User: The target is a nitroreductase family deazaflavin-dependent oxidoreductase from an Actinomycetes bacterium.

Target sequence: MAKADRGPAWRLTTKGRKSGERRHTMVTPVTIDETDYLVAPYGAVNWVLNLRASDRATLVRGRATSRVKAVEVHGEEAGRALARYYHENEKYVAEFFDLAQHPTIIDFTRVVERYPVFRVEHPM

Starting minibinder: SEAAADRAWRIQVAGFRAARRLVRRLKRENPGRRLVRVVGDAEYDPETDTFTVDIRAIFEGDQ

Computed backbone of the complex, before any changes:
């Protein structure tokens, strides 16, 4: 997704890992160096488990539709994405995280495995 | 397209606010305990245009 097309909320559609049916949720992607990431502020919920089982998904905002691959990331890459997500949505999500008042990148890395992060890959 | 994007944002914000209200209430009900994490699910049904958020807070010492 180009940065100009990025909006605050997108509908994410995944394949249900048990049912095989399409399942939907809302996500707020973040962008670092033209790479988009999905962050799960409520932990390993159904859409996370679905993506772990089948990494293909659809992102929709308005009339924009992107068929994507979502690859789970860890370590520093995931920590940077979580930090970006936290700061862009702080007014709403800060209290969900077990973090100090002024969290550092070390703090985000400490908690990142509780909040799965996926890198969005667009087919070429 | 902008109207649909605005609606998606309003739905997401409503979900965030509902989760935040629950977390604040649970913190008040559990004084002196540290919040460890929030867990839950958030699902959108495009046929009914409804967004359901079912979350729980985990505090230190929970079994």
């Amino acid at each position: 997704m180009a940065k100009a097309d990025r909006g605050p909320a997108w509908r994410l559609t995944t394949k249900g890992r048990k049912s095989g049916e399409r399942r939907h949720t809302m996500v707020t992607p973040v962008t670092i160096d033209e790479t988009d990431y999905l962050v799960a502020p409520y932990g390993a919920v159904n859409w996370v488990l679905n993506l772990r089982a089948s990494d293909r998904a659809t992102l929709v905002r308005g009339r924009a539709t992107s068929r994507v691959k979502a690859v789970e990331v860890h370590g520093e890459e995931a920590g940077r994405a979580l930090a970006r997500y936290y700061h862009e949505n702080e007014k709403y999500v800060a209290e969900f995280f077990d973090l100090a008042q002024h969290p550092t990148i070390i703090d985000f890395t400490r908690v990142v495995e509780r909040y799965p992060v996926f890198r969005v890959e667009h087919p070429m | 397209s902008e109207a649909a994007a605005d609606r998606a944002w309003r739905i997401q914000v409503a979900g965030f606010r509902a989760a935040r209200r629950l977390v604040r209430r649970l913190k008040r009900e559990n004084p002196g305990r540290r919040l460890v994490r929030v867990v839950g699910d958030a699902e959108y049904d495009p046929e009914t245009d409804t967004f359901t958020v079912d979350i729980r807070a985990i505090f230190e010492g929970d079994q």

Expert: All structures and binding effects here come from modeling and have yet to be tested experimentally.

User: The first design combines p.Ala8Ile, p.Gly15Trp and p.Val39Met in the binder. Ala8 rests on the target's Met26, while Gly15 and Val39 graze its Tyr42. What happens?

Expert: Predicted affinity is about the same, so the starting binder remains the current lead. Ile8 adds the target's Ala9, and Trp15 meets its Met26 and Tyr42, but the binder's Gln12 loses its hold on Met26. These changes may cancel out.

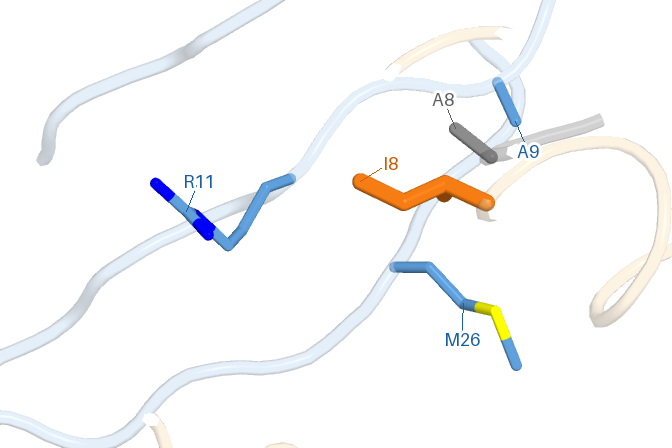
p.Ala8Ile near target Ala9, Arg11 and Met26, with the old side chain gray, the new one orange and target residues blue. Each close-up shows one of several predicted models, with close polar atoms joined by dashes; only those that persist from model to model count as bonds in the text.

User: What about p.Gln12Asp, p.Gly15Tyr and p.Phe16Tyr? Gln12 hydrogen-bonds to the target's Thr28 and Met26 backbone, Gly15 skims its Tyr42, and Phe16 lies against its Tyr92 and Val93.

Expert: The predicted loss is large. No reliable binding arrangement emerges, so contacts cannot explain it. Aspartate is shorter than glutamine and lacks its hydrogen-bond donor, but either tyrosine could also be responsible.

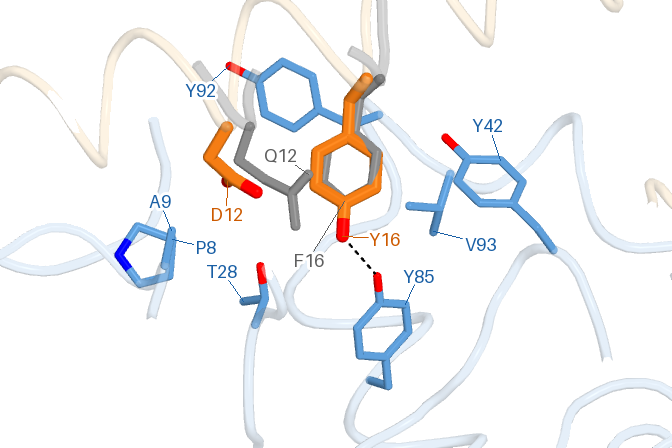
p.Phe16Tyr and p.Gln12Asp with target residues including Thr28, Tyr92 and Val93.

User: Next are p.Arg34Lys, p.Gly40Val and p.Phe51Leu. On the target, Arg34 forms a salt bridge with Asp98, Gly40 brushes Tyr42 and Val45, and Phe51 contacts Met26.

Expert: This design is predicted to bind more weakly. Val40 settles against the target's Tyr42, but neither Lys34 nor Leu51 keeps a lasting contact. Losing the salt bridge and aromatic packing may outweigh the addition.

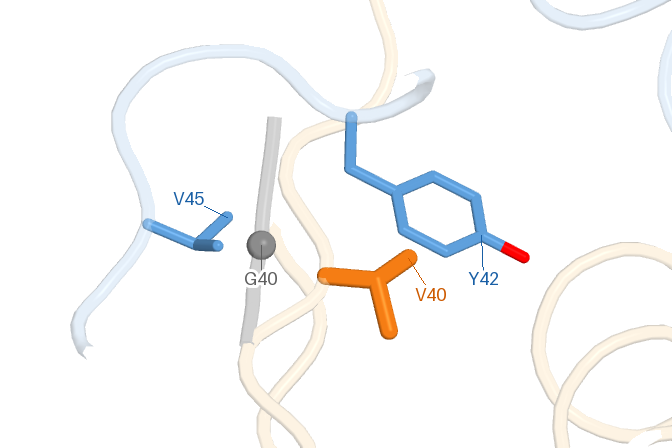
p.Gly40Val beside target Tyr42 and Val45.

User: Strand residue Asp41 hydrogen-bonds to the target's Asn46. What does p.Asp41Asn do?

Expert: The prediction is essentially unchanged. Asn41 bonds to the backbone of that same asparagine, so a neutral amide seems an adequate replacement for the acid.

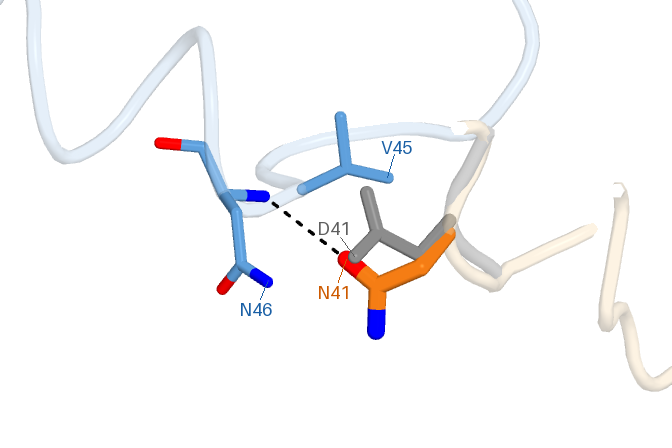
p.Asp41Asn beside target Val45 and Asn46.

User: And p.Leu35Phe? This loop leucine only lightly touches the target's Glu95, Phe96 and Asp98.

Expert: Predicted affinity is higher, and this becomes the current lead. Phe35 nestles against the target's Phe96, and the binder's Arg20 gains contact with Glu95. The larger ring probably reaches an aromatic surface that leucine covers poorly.

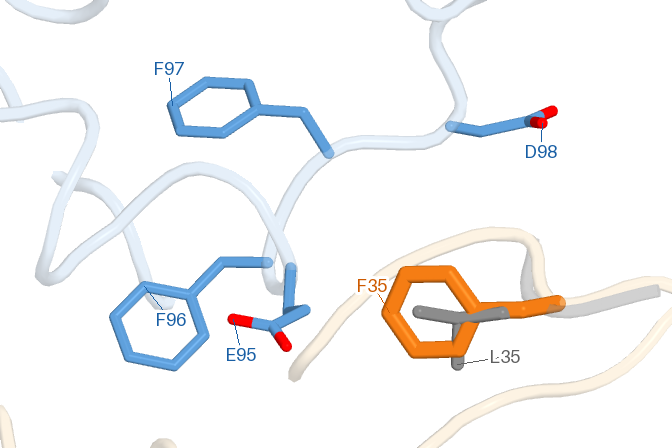
p.Leu35Phe beside target Glu95, Phe96, Phe97 and Asp98.

User: Now take p.Arg34Met, p.Phe35Ile and p.Pro46Leu. The original residues meet the target's Asp98, Phe96 and His24, respectively.

Expert: The design comes out far behind in the prediction. Leu46 reaches the target's Arg11 as well as His24, but Met34 and Ile35 merely skim Asp98. Removing both the salt bridge and the ring likely loosens this loop's grip, though their separate costs are unknown.

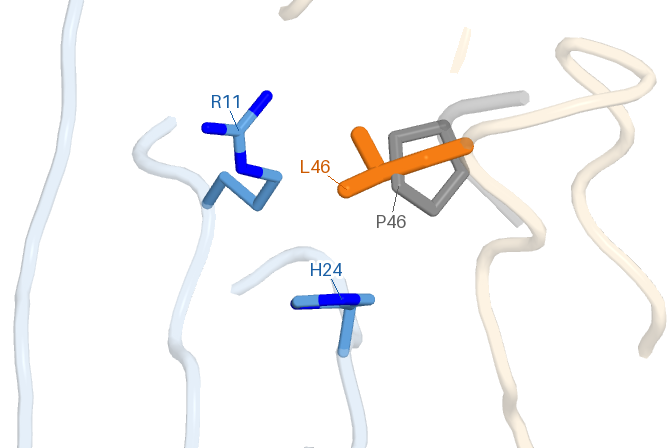
p.Pro46Leu beside target Arg11 and His24.

User: How about p.Gln12Arg, p.Phe16Glu and p.Ala42Leu? On the target, Gln12 engages Met26 and Thr28, Phe16 covers Tyr92 and Val93, and Ala42 touches Tyr42 and bonds through its backbone to Thr25.

Expert: Together they are predicted to destabilize the complex greatly. Leu42 preserves alanine's contacts, Arg12 keeps the bond to the target's Thr28 but not to its Met26 backbone, and Glu16 hardly engages anything. Putting a charge on a hydrophobic patch is a plausible cause, though it is not isolated here.

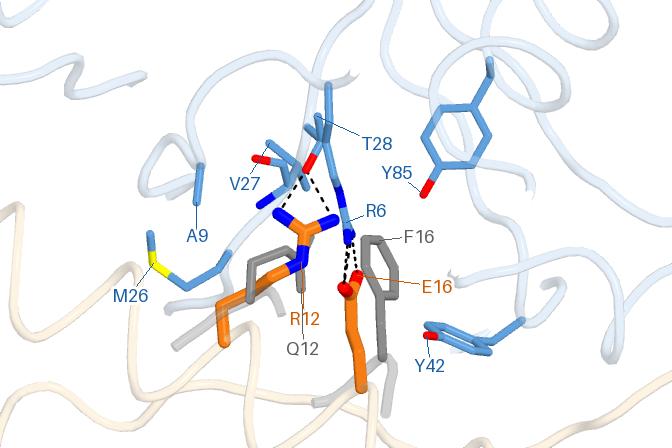
p.Gln12Arg and p.Phe16Glu with target residues including Met26, Thr28, Tyr42 and Tyr85.

User: Ala5, early in the binder's helix, touches the target's Arg61. What follows from p.Ala5Glu?

Expert: There is no clear predicted gain or loss. Glu5 forms a salt bridge with the target's Arg61 and touches Gly62. At the interface's edge, such a pairing may barely repay the cost of displacing water.

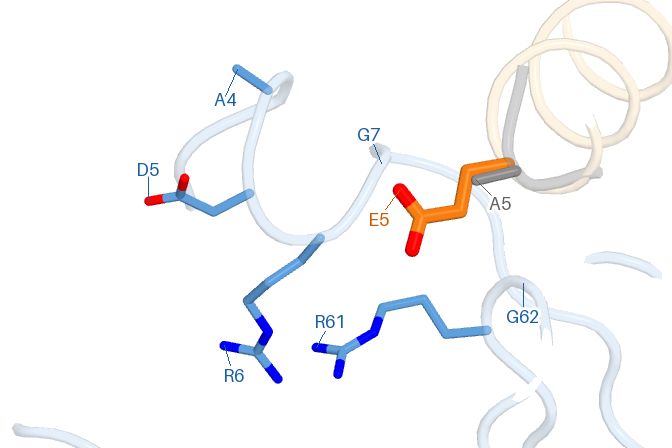
p.Ala5Glu with target residues including Arg6, Arg61 and Gly62.

User: Further along the helix, Ala19 sits against the target's Tyr42 and Phe96. How does p.Ala19Tyr fare?

Expert: Predicted affinity is much lower. Tyr19 touches both rings and some contacts appear elsewhere, but the binder's Arg20 and Val23 lose the target's Phe96, and Arg17 loses its Tyr92. The bulk probably pushes the helix out of position.

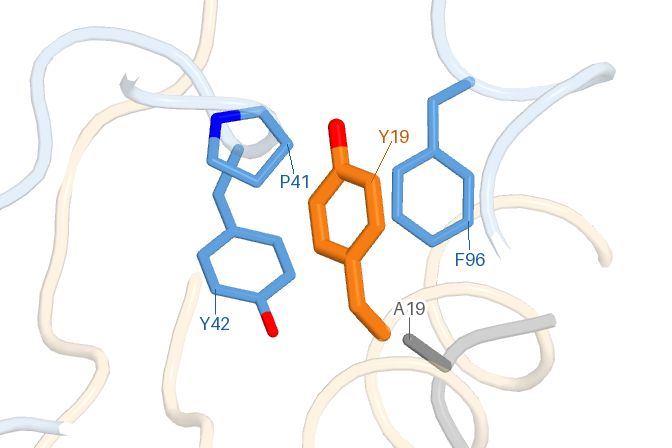
p.Ala19Tyr beside target Pro41, Tyr42 and Phe96.

User: What does p.Asp41Asn do with Phe35 present? Asp41 here bonds to the side chain and backbone of the target's Asn46.

Expert: It comes out level in the prediction. Asn41 preserves those bonds, and the binder's Glu43 also reaches Asn46. Hydrogen bonding seems to matter more here than charge.

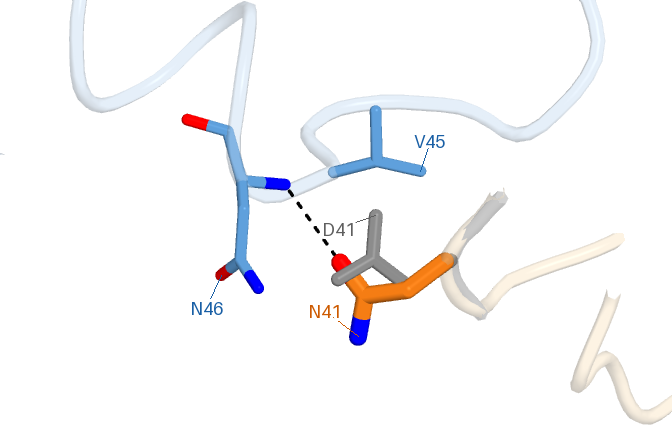
p.Asp41Asn in the Phe35 binder, with target Val45 and Asn46.

User: Consider p.Ala8Val, p.Phe35Ala and p.Glu43Gln. Ala8 contacts the target's Met26, Phe35 its Phe96, and Glu43 forms a salt bridge with its Arg23.

Expert: This design is predicted to bind far more weakly. Its placement is too uncertain for contacts to explain why. Losing the ring and the charge could both matter, and valine cannot be ruled out.

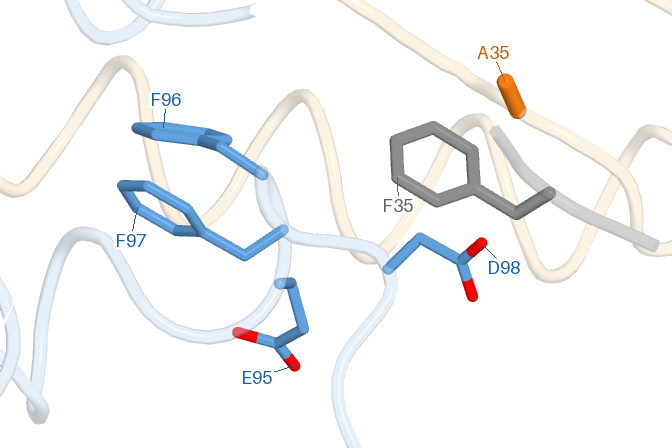
p.Phe35Ala laid onto the earlier design's pose, beside target Glu95, Phe96, Phe97 and Asp98.

User: What of p.Arg21Glu, p.Val39Ala and p.Asp41Asn together? Arg21 has no persistent target partner, Val39 grazes the target's Tyr42, and Asp41 bonds to its Asn46.

Expert: The combination comes out ahead in the prediction and becomes the current lead, keeping Phe35. The substituted positions contact the target much as before, while the binder's Val36 gains the target's Arg114 and Val53 gains its Tyr42. The strands may sit better, but the contacts do not show why. Since p.Asp41Asn alone changes little, the other substitutions probably contribute, separately or in combination.

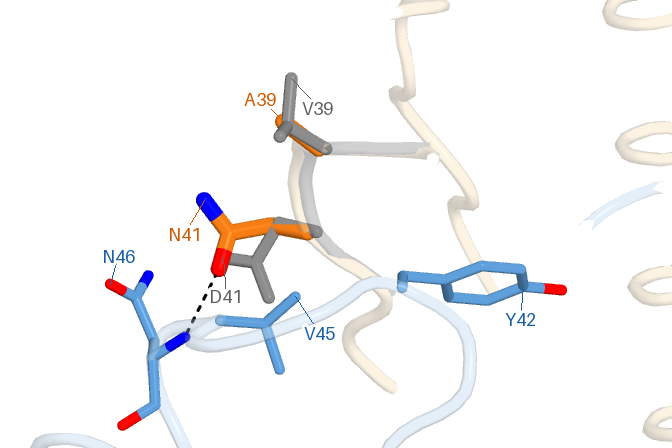
p.Asp41Asn and p.Val39Ala beside target Tyr42, Val45 and Asn46.

User: Phe35 now contacts the target's Phe96 and Phe97. What happens with the reversal p.Phe35Leu?

Expert: It brings a predicted loss, so Phe35 stays. Leucine still meets the target's Phe96 but misses Phe97, supporting the idea that a broad ring suits this patch.

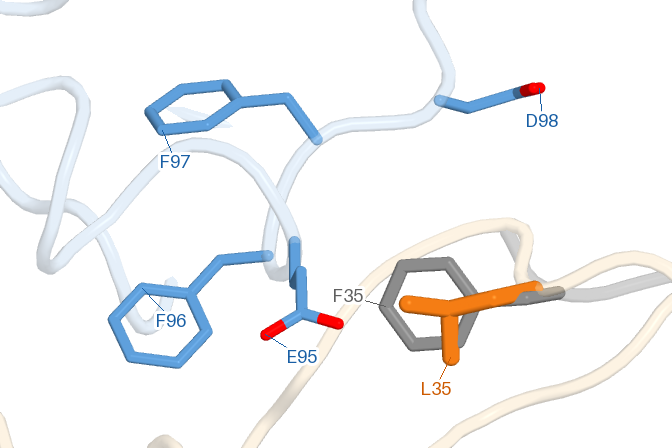
p.Phe35Leu beside target Glu95, Phe96, Phe97 and Asp98.

User: Ala5 still touches the target's Arg61. How does p.Ala5Glu do on this background?

Expert: Predicted affinity hardly moves. Glu5 touches the target's Gly62 and forms no salt bridge this time, suggesting that the pairing is easily lost.

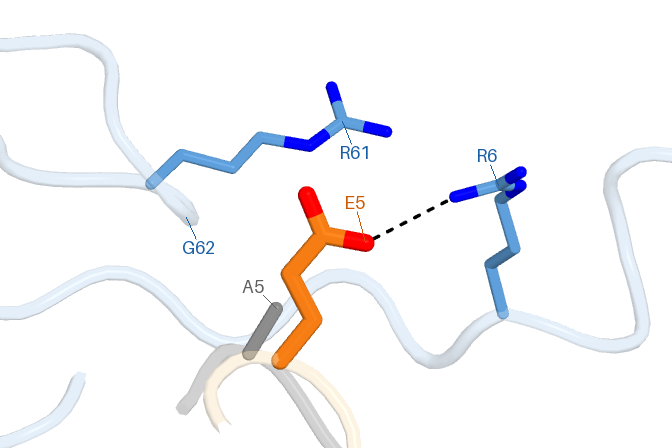
p.Ala5Glu near target Arg6, Arg61 and Gly62.

User: And the opposite charge beside that target arginine, p.Ala5Arg?

Expert: The prediction again shows no real difference. Arg5 lies against the target's Arg61 despite their like charges. Tolerance of either charge suggests a position where water softens electrostatic effects.

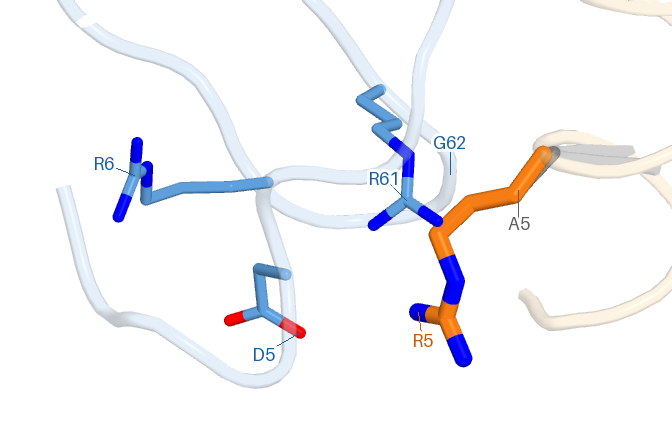
p.Ala5Arg near target Asp5, Arg6, Arg61 and Gly62.

User: What does p.Ala19Lys do, where alanine meets the target's Tyr42 and Phe96?

Expert: It is predicted to destabilize the complex severely. Lys19 touches both rings and hydrogen-bonds to Tyr42, but the binder's Arg20 loses the target's Phe96, Trp9 loses its Tyr92, and Gln12 loses the bond to its Met26 backbone. As with tyrosine, size is the likely problem, perhaps compounded by burying a charge.

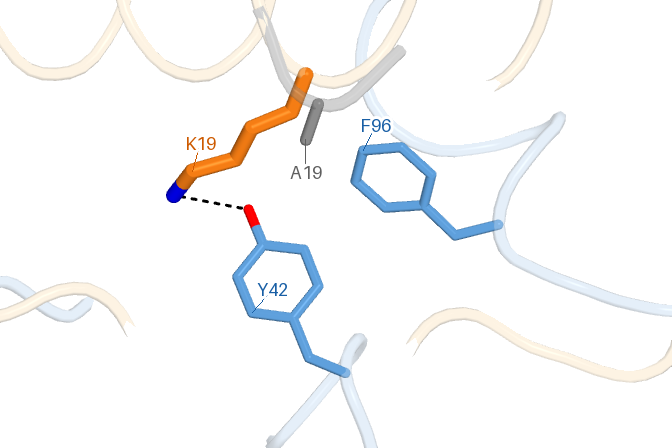
p.Ala19Lys beside target Tyr42 and Phe96.

User: Loop residue Pro46 rests on the target's His24. What about p.Pro46Glu?

Expert: The design is predicted to bind about as tightly as the current lead, which is retained. Glu46 adds a salt bridge to the target's Arg11 and a hydrogen bond to His24. Desolvation or the loss of proline's rigidity may offset them.

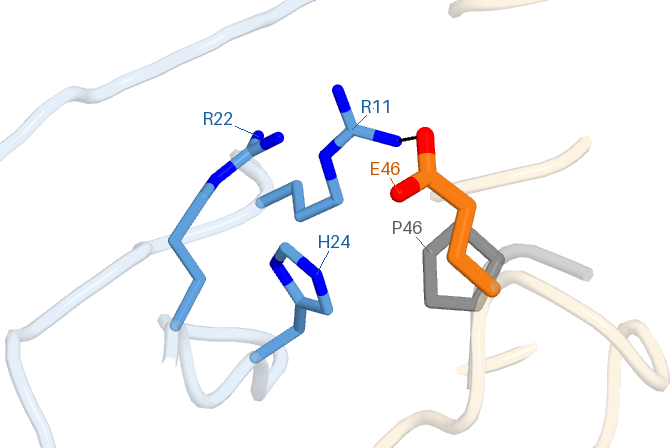
p.Pro46Glu beside target Arg11, Arg22 and His24.

User: Which design is best overall?

Expert: It is the one carrying p.Arg21Glu, p.Leu35Phe, p.Val39Ala and p.Asp41Asn. It has a confidently modeled interface and is predicted to bind far more tightly than the starting binder.

Its sequence is: SEAAADRAWRIQVAGFRAARELVRRLKRENPGRRFVRVAGNAEYDPETDTFTVDIRAIFEGDQ

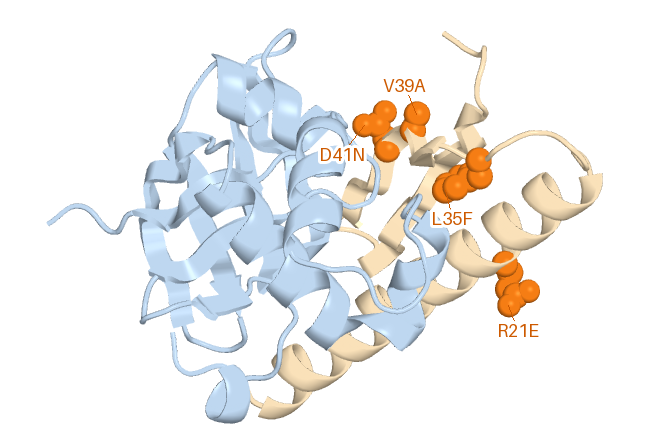
The final complex, with the target pale blue, the binder pale orange and side chains that differ from the start as orange spheres.

User: What does this target want from a binder?

Expert: The predictions favor close, uncrowded coverage of its aromatic residues. The clearest preferences are a ring at binder position 35, against target Phe96 and Phe97, and a small side chain at position 19, against target Tyr42 and Phe96. Binder Trp9 and Phe16 cover target Tyr92, while Ala8, Tyr44 and Phe51 gather around target Met26.

Polar contacts surround this packing. Binder Gln12 bonds to target Thr28 and the Met26 backbone, and binder Tyr44 pairs its backbone with target His24. Binder Arg24, Arg34 and Glu43 form salt bridges with target Glu95, Asp98 and Arg23, respectively. These look worth preserving, although none is changed on its own. Binder position 41 accepts either an acid or an amide for hydrogen bonding to target Asn46.

The predictions argue against bulky residues at binder position 19 and against giving up the ring at 35, and less directly against combinations that disturb Gln12, Phe16 or Arg34. Added salt bridges at binder positions 5 and 46 bring no clear predicted gain, so the models favor a snug central fit over extra charge pairs at the edge.